A phenylalanine on a loop, just after an aspartate and a glutamate, marks this site on a UPF0506 domain-containing protein from Digenea. The binder is a nanobody. All structures here are modeled, and every effect on binding is an estimate that no experiment has tested.

Target sequence: MQFTQTTSIFTALLMLLVVSNTERCGQLGEKCSRFYKDQLPCCWPNKCQQVDEYTGKCVTCIKTDEFCVDSSECCSKSCHLYLCT

Starting nanobody: QVQLVESGGGLVQPGGSLRLSCVASGFTISSYIFNWFRQAPGKEREFVAGVIAFLDRTYYADSVKGRFTVSRDDAKNTVYLQMNSLKPEDTGVYYCKRSGLTSPLILWGQGTQVTVSS

Predicted starting complex, target first:
């Protein structure tokens, strides 16, 4: 008595490539940038604290006397003259 | 070893001028953000002026606008504060600060005394 084994090769498209389309954002403490058009944003609600031309870090809020462009970025909720006040 | 060292402070009469220098060591100033602060005895430290070096953008507190100018010399790795039309209320210790993510990376100079008095 003989039996035959058949194997199916699943040739569906590589669905793994589709899963990789998610836009990346930085987690707390990770790298970010705001000065280039290929910006690496922080995941909401974290803010990108930029410390030099190329370097930023995702923080919960930007401390007083540090660089900002918008008041919502500051721990104080106040940005004036590029400084959290 | 990274550091900022201020100099150029002194005693000057009202209406006089001084130029402060902030010399950077261990890093190149062209990619950073710098601020000048000042503190008078018994008062809180206050913002004076700043520069975003890589954008060449300067900005000033209302109390000094039109009298003070921030400039740089990248070859000397130095940020300057030109102070003109000095008033007694400009008296204090002036500090240069570089932005950073944490205390070890946030740099402050030691300060330089400016006294405006007749």
């Amino acid at each position: 008595m003989q039996f035959t084994q058949t194997t199916s090769i699943f040739t569906a498209l590589l669905m793994l490539l589709v899963v990789s389309n998610t836009e990346r954002c930085g987690q707390l403490g990770e790298k970010c940038s705001r000065f280039y058009k290929d910006q690496l944003p922080c995941c909401w609600p974290n803010k990108c604290q930029q410390v030099d031309e190329y370097t930023g870090k995702c923080v919960t809020c930007i401390k007083t006397d540090e660089f900002c462009v918008d008041s919502s970025e500051c721990c104080s909720k106040s940005c004036h003259l590029y400084l959290c006040t | 070893q990274v550091q900022l060292v201020e100099s150029g402070g002194g005693l000057v009469q009202p209406g006089g001028s001084l130029r402060l220098s902030c010399v950077a060591s261990g890093f190149t100033i062209s990619s950073y953000i710098f601020n000048w602060f000042r503190q008078a005895p018994g008062k809180e430290r206050e913002f004076v002026a700043g520069v975003i070096a890589f954008l060449d953008r300067t900005y000033y507190a209302d109390s000094v606008k039109g009298r003070f100018t921030v400039s740089r010399d990248d070859a000397k790795n130095t940020v300057y504060l030109q102070m003109n039309s000095l008033k007694p209320e400009d008296t204090g210790v002036y500090y240069c600060k570089r932005s950073g993510l944490t205390s070890p990376l946030i740099l402050w100079g030691q300060g330089t005394q400016v006294t405006v008095s007749s």

Numbering runs sequentially along each chain, not by an antibody scheme. Every change is made in the nanobody, on the best design so far, called the reference. The first reference is the starting nanobody, which has no reliably modeled position on the target.

## Positions 31 and 100

Q: Can you say whether tryptophan in place of Ser31 (CDR1), with phenylalanine in place of Gly100 (CDR3), raises predicted binding?

A: It doesn't; the pair lowers it. Neither this design nor the reference docks convincingly, so contacts cannot explain the loss. Both changes are dropped.

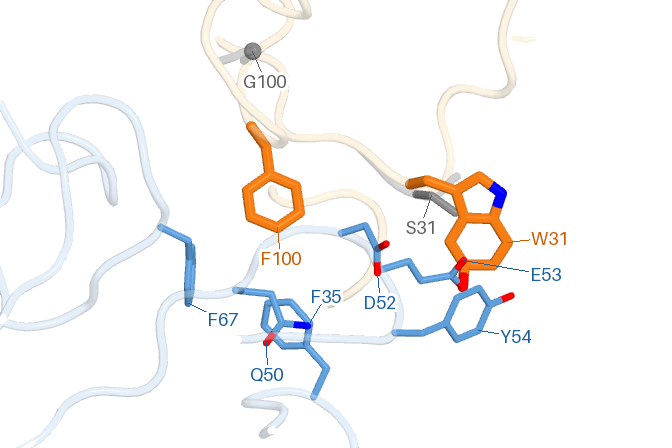
Tryptophan at 31 and phenylalanine at 100 near target Phe35, Tyr54 and Phe67, with the old binder laid onto the new pose (old side chains gray, new orange, target residues blue). Here and below, any dashes link polar atoms that lie close in one sampled model; the discussion ignores those that don't recur across predictions.

## Position 101

Q: Does phenylalanine in place of Leu101, in CDR3, improve predicted binding?

A: Yes, greatly. A credible complex appears, with Phe101 lying against the target's Gln49, Val51, Thr55, Gly56 and Lys57. These are all strand residues, and a flat ring probably suits their surface, where glycine leaves room and the longer side chains offer nonpolar stems. This becomes the reference.

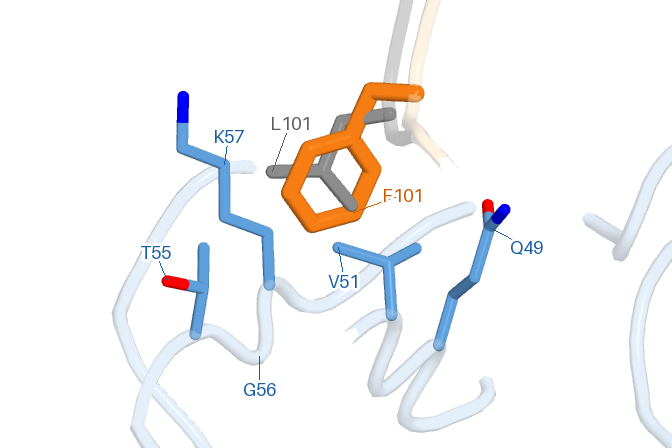
Phenylalanine in place of Leu101, with target Gln49, Val51, Thr55, Gly56 and Lys57.

## Position 32

Q: Would histidine in place of Tyr32, in CDR1, disrupt predicted binding?

A: No, it enhances it. Both rings rest against the target's Asp52, and the smaller, polar histidine may be a better neighbor for that acid. Next door, the binder's Ser31 gains contact with target Tyr54 but gives up a hydrogen bond to target Glu53. His32 joins the reference.

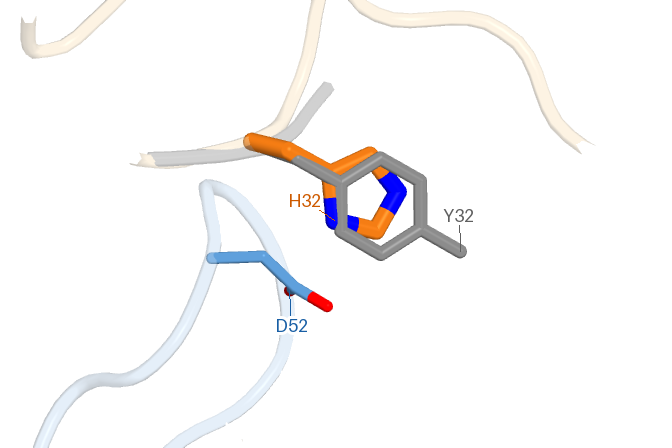
Histidine in place of Tyr32, beside target Asp52.

## Position 97

Q: Does tyrosine in place of Lys97, in CDR3, make the modeled binder stickier?

A: No, far less sticky. In the reference, Lys97 forms a salt bridge with the target's Glu66 and a hydrogen bond to the backbone of its Asp65. Tyrosine brings no positive charge to this acidic loop, which may be why the complex becomes uncertain. Lysine stays.

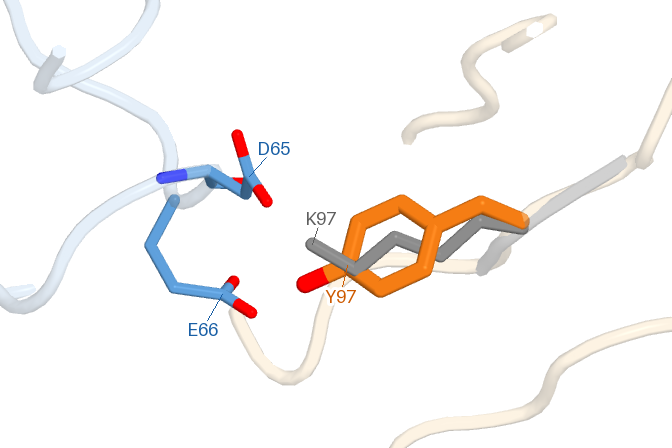
Tyrosine in place of Lys97, laid onto the earlier pose near target Asp65 and Glu66.

## Positions 59 and 105

Q: Can you say whether methionine in place of Tyr59 (CDR2), with aspartate in place of Leu105 (CDR3), raises predicted binding?

A: It does. Flexible, nonpolar Met59 covers the target's Leu81 and Tyr82, as tyrosine did, while position 105 has no lasting contact before or after. The backbone of the binder's Phe101 gains a hydrogen bond to target Lys63, and its Asn35 leaves target Leu83. Neither change can be credited alone, and both enter the reference.

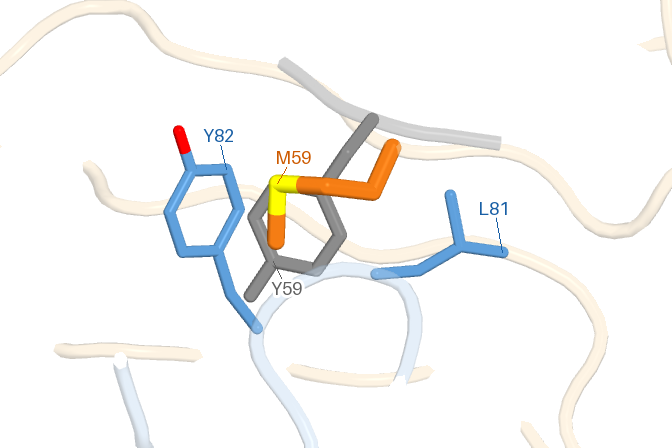
Methionine in place of Tyr59, with target Leu81 and Tyr82.

## Position 100

Q: Does leucine in place of Gly100 improve predicted binding?

A: No, it makes it much worse. The backbone of Gly100 hydrogen-bonds to the target's Glu66, and with leucine no dependable arrangement emerges. The loop may need glycine's flexibility, or may have no room for a side chain here. Glycine stays.

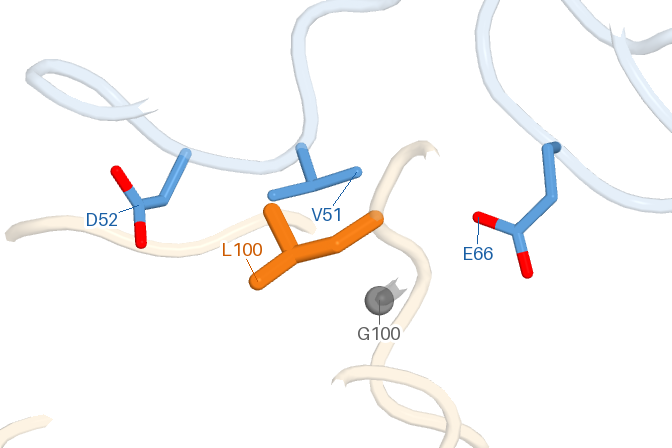
Leucine in place of Gly100, laid onto the earlier pose near target Val51, Asp52 and Glu66.

## Positions 52 and 99

Q: Would tyrosine in place of Ile52 (CDR2), with histidine in place of Ser99 (CDR3), disrupt predicted binding?

A: Yes, severely. In the reference, Ile52 meets the target's Phe67 and Ser99 meets its Val51. With rings at both positions, the binder has no clear placement. Crowding is plausible, but either change could be responsible, and neither is kept.

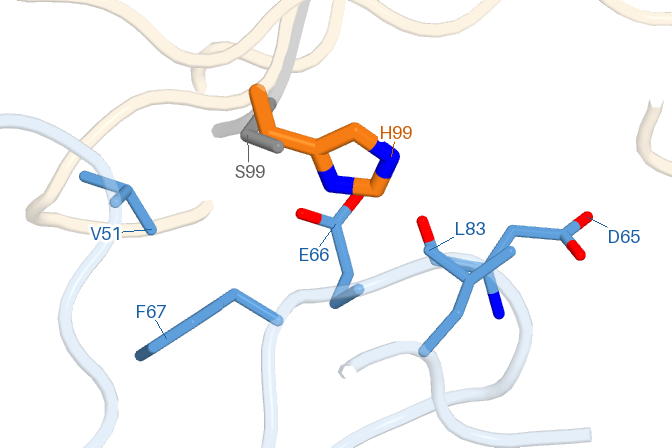
Histidine in place of Ser99, laid onto the earlier pose near target Val51, Glu66 and Phe67.

## Position 54

Q: Does leucine in place of Phe54, in CDR2, make the modeled binder stickier?

A: No, much less sticky. Phe54 sits against the target's Phe35, Asp52 and Glu53, and leucine leaves the docking unresolved. Since leucine is also hydrophobic, the ring's breadth or its pairing with the target's aromatic ring probably matters. Phenylalanine stays.

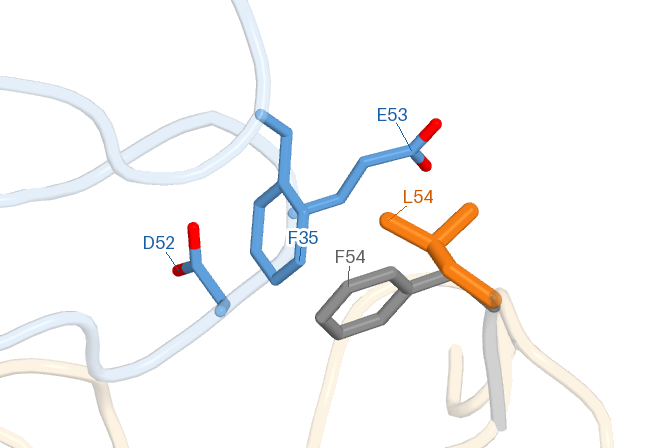
Leucine in place of Phe54, laid onto the earlier pose near target Phe35, Asp52 and Glu53.

## Position 102

Q: Can you say whether alanine in place of Thr102, in CDR3, raises predicted binding?

A: It doesn't; the estimate is about flat. Thr102 only grazes the target's Lys63, and alanine makes no consistent contact, so there seems little to lose. The reference keeps threonine.

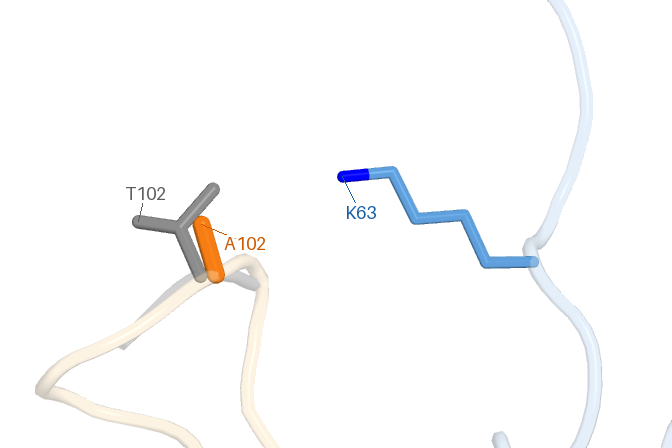
Alanine in place of Thr102, near target Lys63.

## Position 99

Q: Does alanine in place of Ser99 improve predicted binding?

A: No, it is roughly neutral. Alanine touches the target's Val51 just as serine does, which suggests that a small side chain suffices and the hydroxyl adds little. The reference keeps serine.

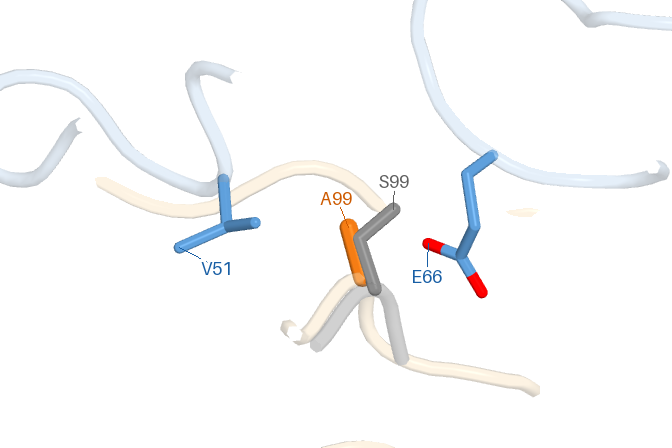
Alanine in place of Ser99, with target Val51 and Glu66.

## Positions 35 and 97

Q: Would lysine in place of Asn35 (CDR1), with tyrosine in place of Lys97, disrupt predicted binding?

A: Yes, badly. Where Asn35 only brushed the target's Leu83, Lys35 rests on it and takes over the hydrogen bond to the target's Asp65 backbone. Tyr97 hydrogen-bonds to target Glu66, but the salt bridge is gone. The binder's Ser31, Phe37 and Phe47 also lose contact with target Tyr54, Leu83 and Leu81, respectively. A lysine at 35 apparently cannot stand in for the one at 97, and the pair is dropped.

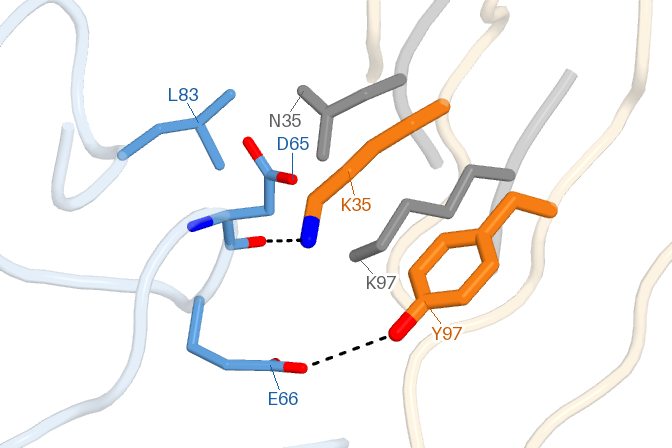
Lysine at 35 and tyrosine at 97, with target Asp65, Glu66 and Leu83.

## Positions 33 and 99

Q: Does leucine in place of Ile33 (CDR1), with glycine in place of Ser99, make the modeled binder stickier?

A: No, far less sticky. Ile33 leans on the target's Phe67 and Ser99 on its Val51, and the altered binder cannot be placed with confidence. Leucine's different branching may fit the ring poorly, or glycine may loosen CDR3. The effects cannot be separated, and neither change is kept.

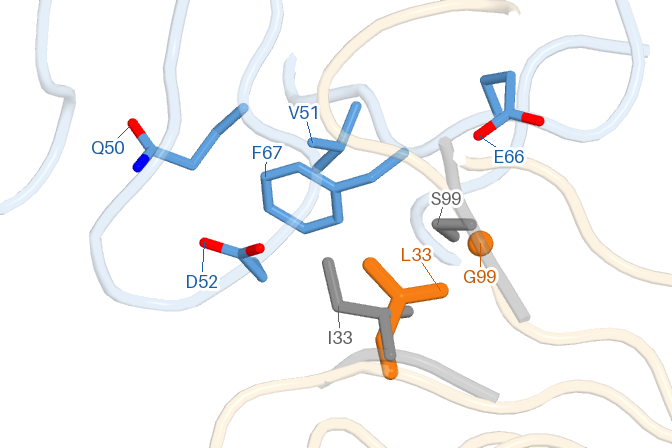
Leucine at 33 and glycine at 99, laid onto the earlier pose near target Val51 and Phe67.

## Position 99 again

Q: Can you say whether arginine in place of Ser99 raises predicted binding?

A: It doesn't; it lowers it sharply, and the docking becomes doubtful. Although the target has acids nearby, the space beside its Val51, which accepts serine or alanine, seems too tight for a long, charged side chain. Serine stays.

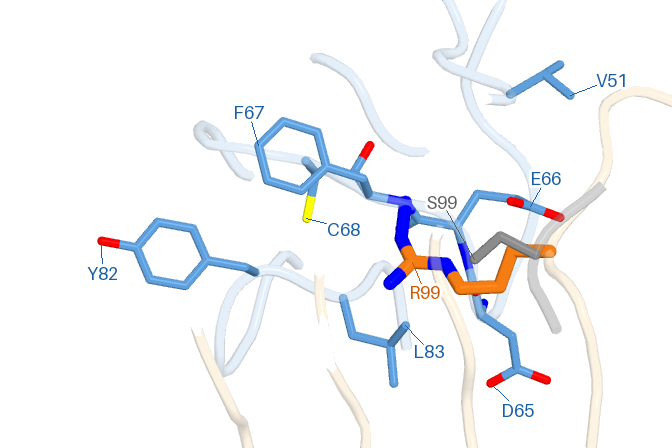
Arginine in place of Ser99, with target Val51, Asp65, Glu66 and Phe67.

## Position 100 again

Q: Does histidine in place of Gly100 improve predicted binding?

A: No, it makes it far worse. Like leucine, histidine leaves no trustworthy complex. Polar and nonpolar replacements fare alike, so the backbone hydrogen bond to the target's Glu66 may depend on glycine's small size or flexibility. Glycine stays.

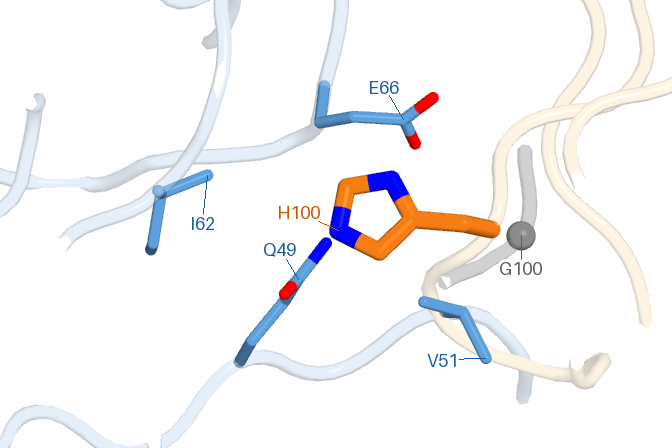
Histidine in place of Gly100, laid onto the earlier pose near target Gln49, Val51 and Glu66.

## Position 101 again

Q: Would leucine in place of Phe101 disrupt predicted binding?

A: Yes, it weakens it. Leucine still reaches the target's Gln49, Val51 and Lys57, but loses Thr55, Gly56 and the backbone hydrogen bond to Lys63. The binder's Ser31 and Asn35 gain contact with target Glu53 and Leu83, respectively, without making up the difference. The ring's wider coverage appears to count, and Phe101 stays.

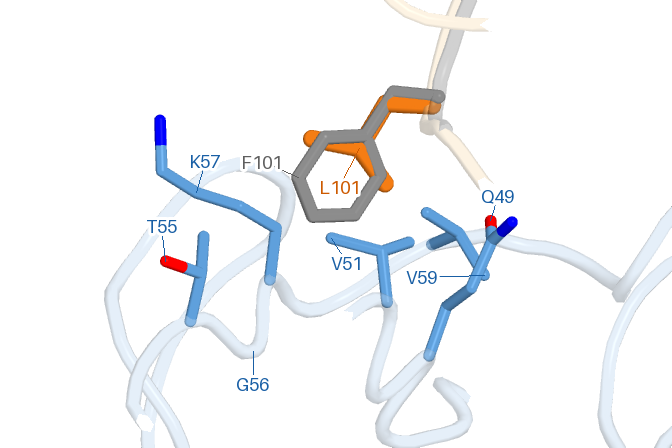
Leucine in place of Phe101, with target Gln49, Val51, Thr55, Gly56 and Lys57.

## Positions 54 and 57

Q: Does methionine in place of Phe54, with isoleucine in place of Arg57, both in CDR2, make the modeled binder stickier?

A: No, much less sticky. Met54 keeps the contacts with the target's Phe35, Asp52 and Glu53, though it lacks a ring. Ile57 cannot form arginine's hydrogen bond to target Tyr82 and finds no stable partner. Target Leu83 also trades the binder's Phe37 for its Asn35. Either change could account for the decline, and both are dropped.

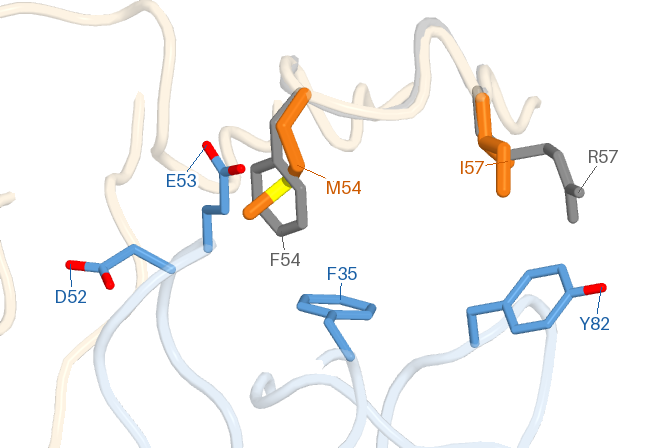
Methionine at 54 and isoleucine at 57, with target Phe35, Asp52, Glu53 and Tyr82.

## Positions 32 and 101

Q: Can you say whether asparagine in place of His32, with aspartate in place of Phe101, raises predicted binding?

A: It doesn't; it lowers it steeply. Asn32 only skims the target's Val51 and Asp52, and Asp101 abandons the strand surface, probably too short and charged to cover it. The binder's Ser31, Phe54 and Lys97 also lose interactions. New ones, from binder Ile52 to target Tyr82 and from binder Ser99 to the target's Phe67 backbone, do not compensate. Neither change is isolated here, and neither is kept.

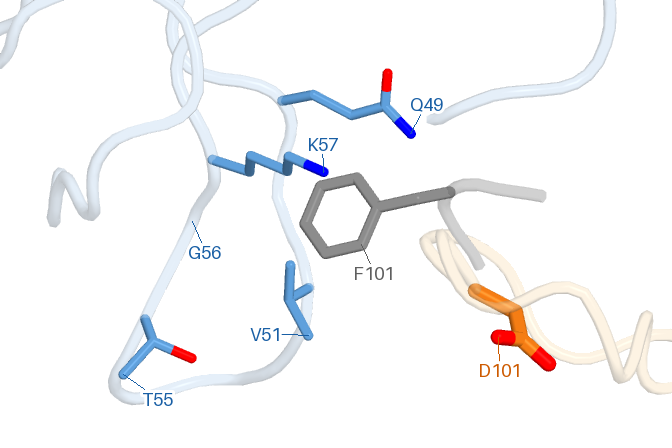
Aspartate in place of Phe101, with target Gln49, Val51, Thr55, Gly56 and Lys57.

## Positions 99 and 101

Q: Does arginine in place of Ser99, with aspartate in place of Phe101, improve predicted binding?

A: No, it makes it much worse, with no believable docking. Both residues that met the target's Val51 are now charged, a poor match for a nonpolar side chain. Arginine alone already causes a large predicted loss, so aspartate's share is unknown. The reference stands.

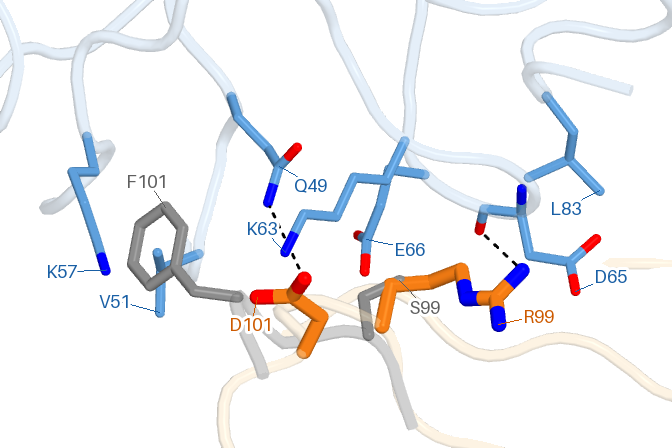
Arginine at 99 and aspartate at 101, with target Val51, Lys57, Lys63 and Glu66.

## Positions 59 and 99

Q: Would tyrosine in place of Met59, with arginine in place of Ser99, disrupt predicted binding?

A: Yes, heavily, and the binder's position is again uncertain. Tyrosine at 59 sat against the target's Leu81 and Tyr82 in earlier references, whereas arginine at 99 is damaging by itself. Crowding near target Val51 is therefore the likelier cause. Neither change is kept.

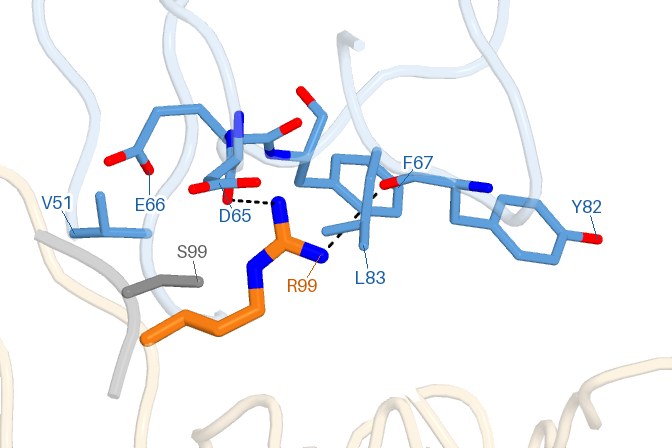
Arginine in place of Ser99, with target Val51, Glu66, Phe67 and Leu83.

## What the target wants

The best design overall carries His32, Met59, Phe101 and Asp105. It is predicted to bind far better than the start, though its modeled interface is only moderately certain.

Final nanobody: QVQLVESGGGLVQPGGSLRLSCVASGFTISSHIFNWFRQAPGKEREFVAGVIAFLDRTMYADSVKGRFTVSRDDAKNTVYLQMNSLKPEDTGVYYCKRSGFTSPDILWGQGTQVTVSS

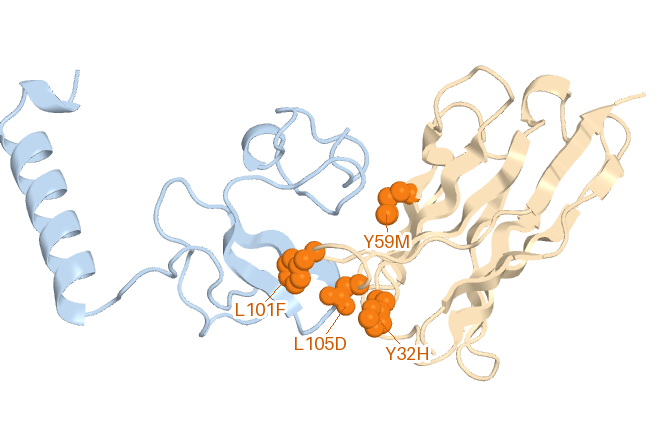
The final complex, with the target pale blue, the binder pale orange and the side chains that differ from the start as orange spheres.

The predictions favor an aromatic ring at binder position 101, spread over the target's strands around Val51, and another at 54, against target Phe35. They favor lysine at 97 for the acidic loop at target Asp65 and Glu66, glycine at 100, and a small residue, serine or alanine, at 99. Histidine is preferred to tyrosine at 32, beside target Asp52.

Other modeled contacts look worth preserving, although no single change tests them. The binder's Ile33 and Ile52 meet target Phe67, while its Phe37, Phe47 and Met59 cover the hydrophobic stretch from target Leu81 to Leu83. Its Arg57 hydrogen-bonds to target Tyr82, and its Arg45 forms a salt bridge with target Asp65. Positions 102 and 105 contribute little direct contact.

The predictions argue against bulk at 99 or 100, against giving up the positive charge at 97, and against trading the ring at 54 or 101 for a smaller side chain.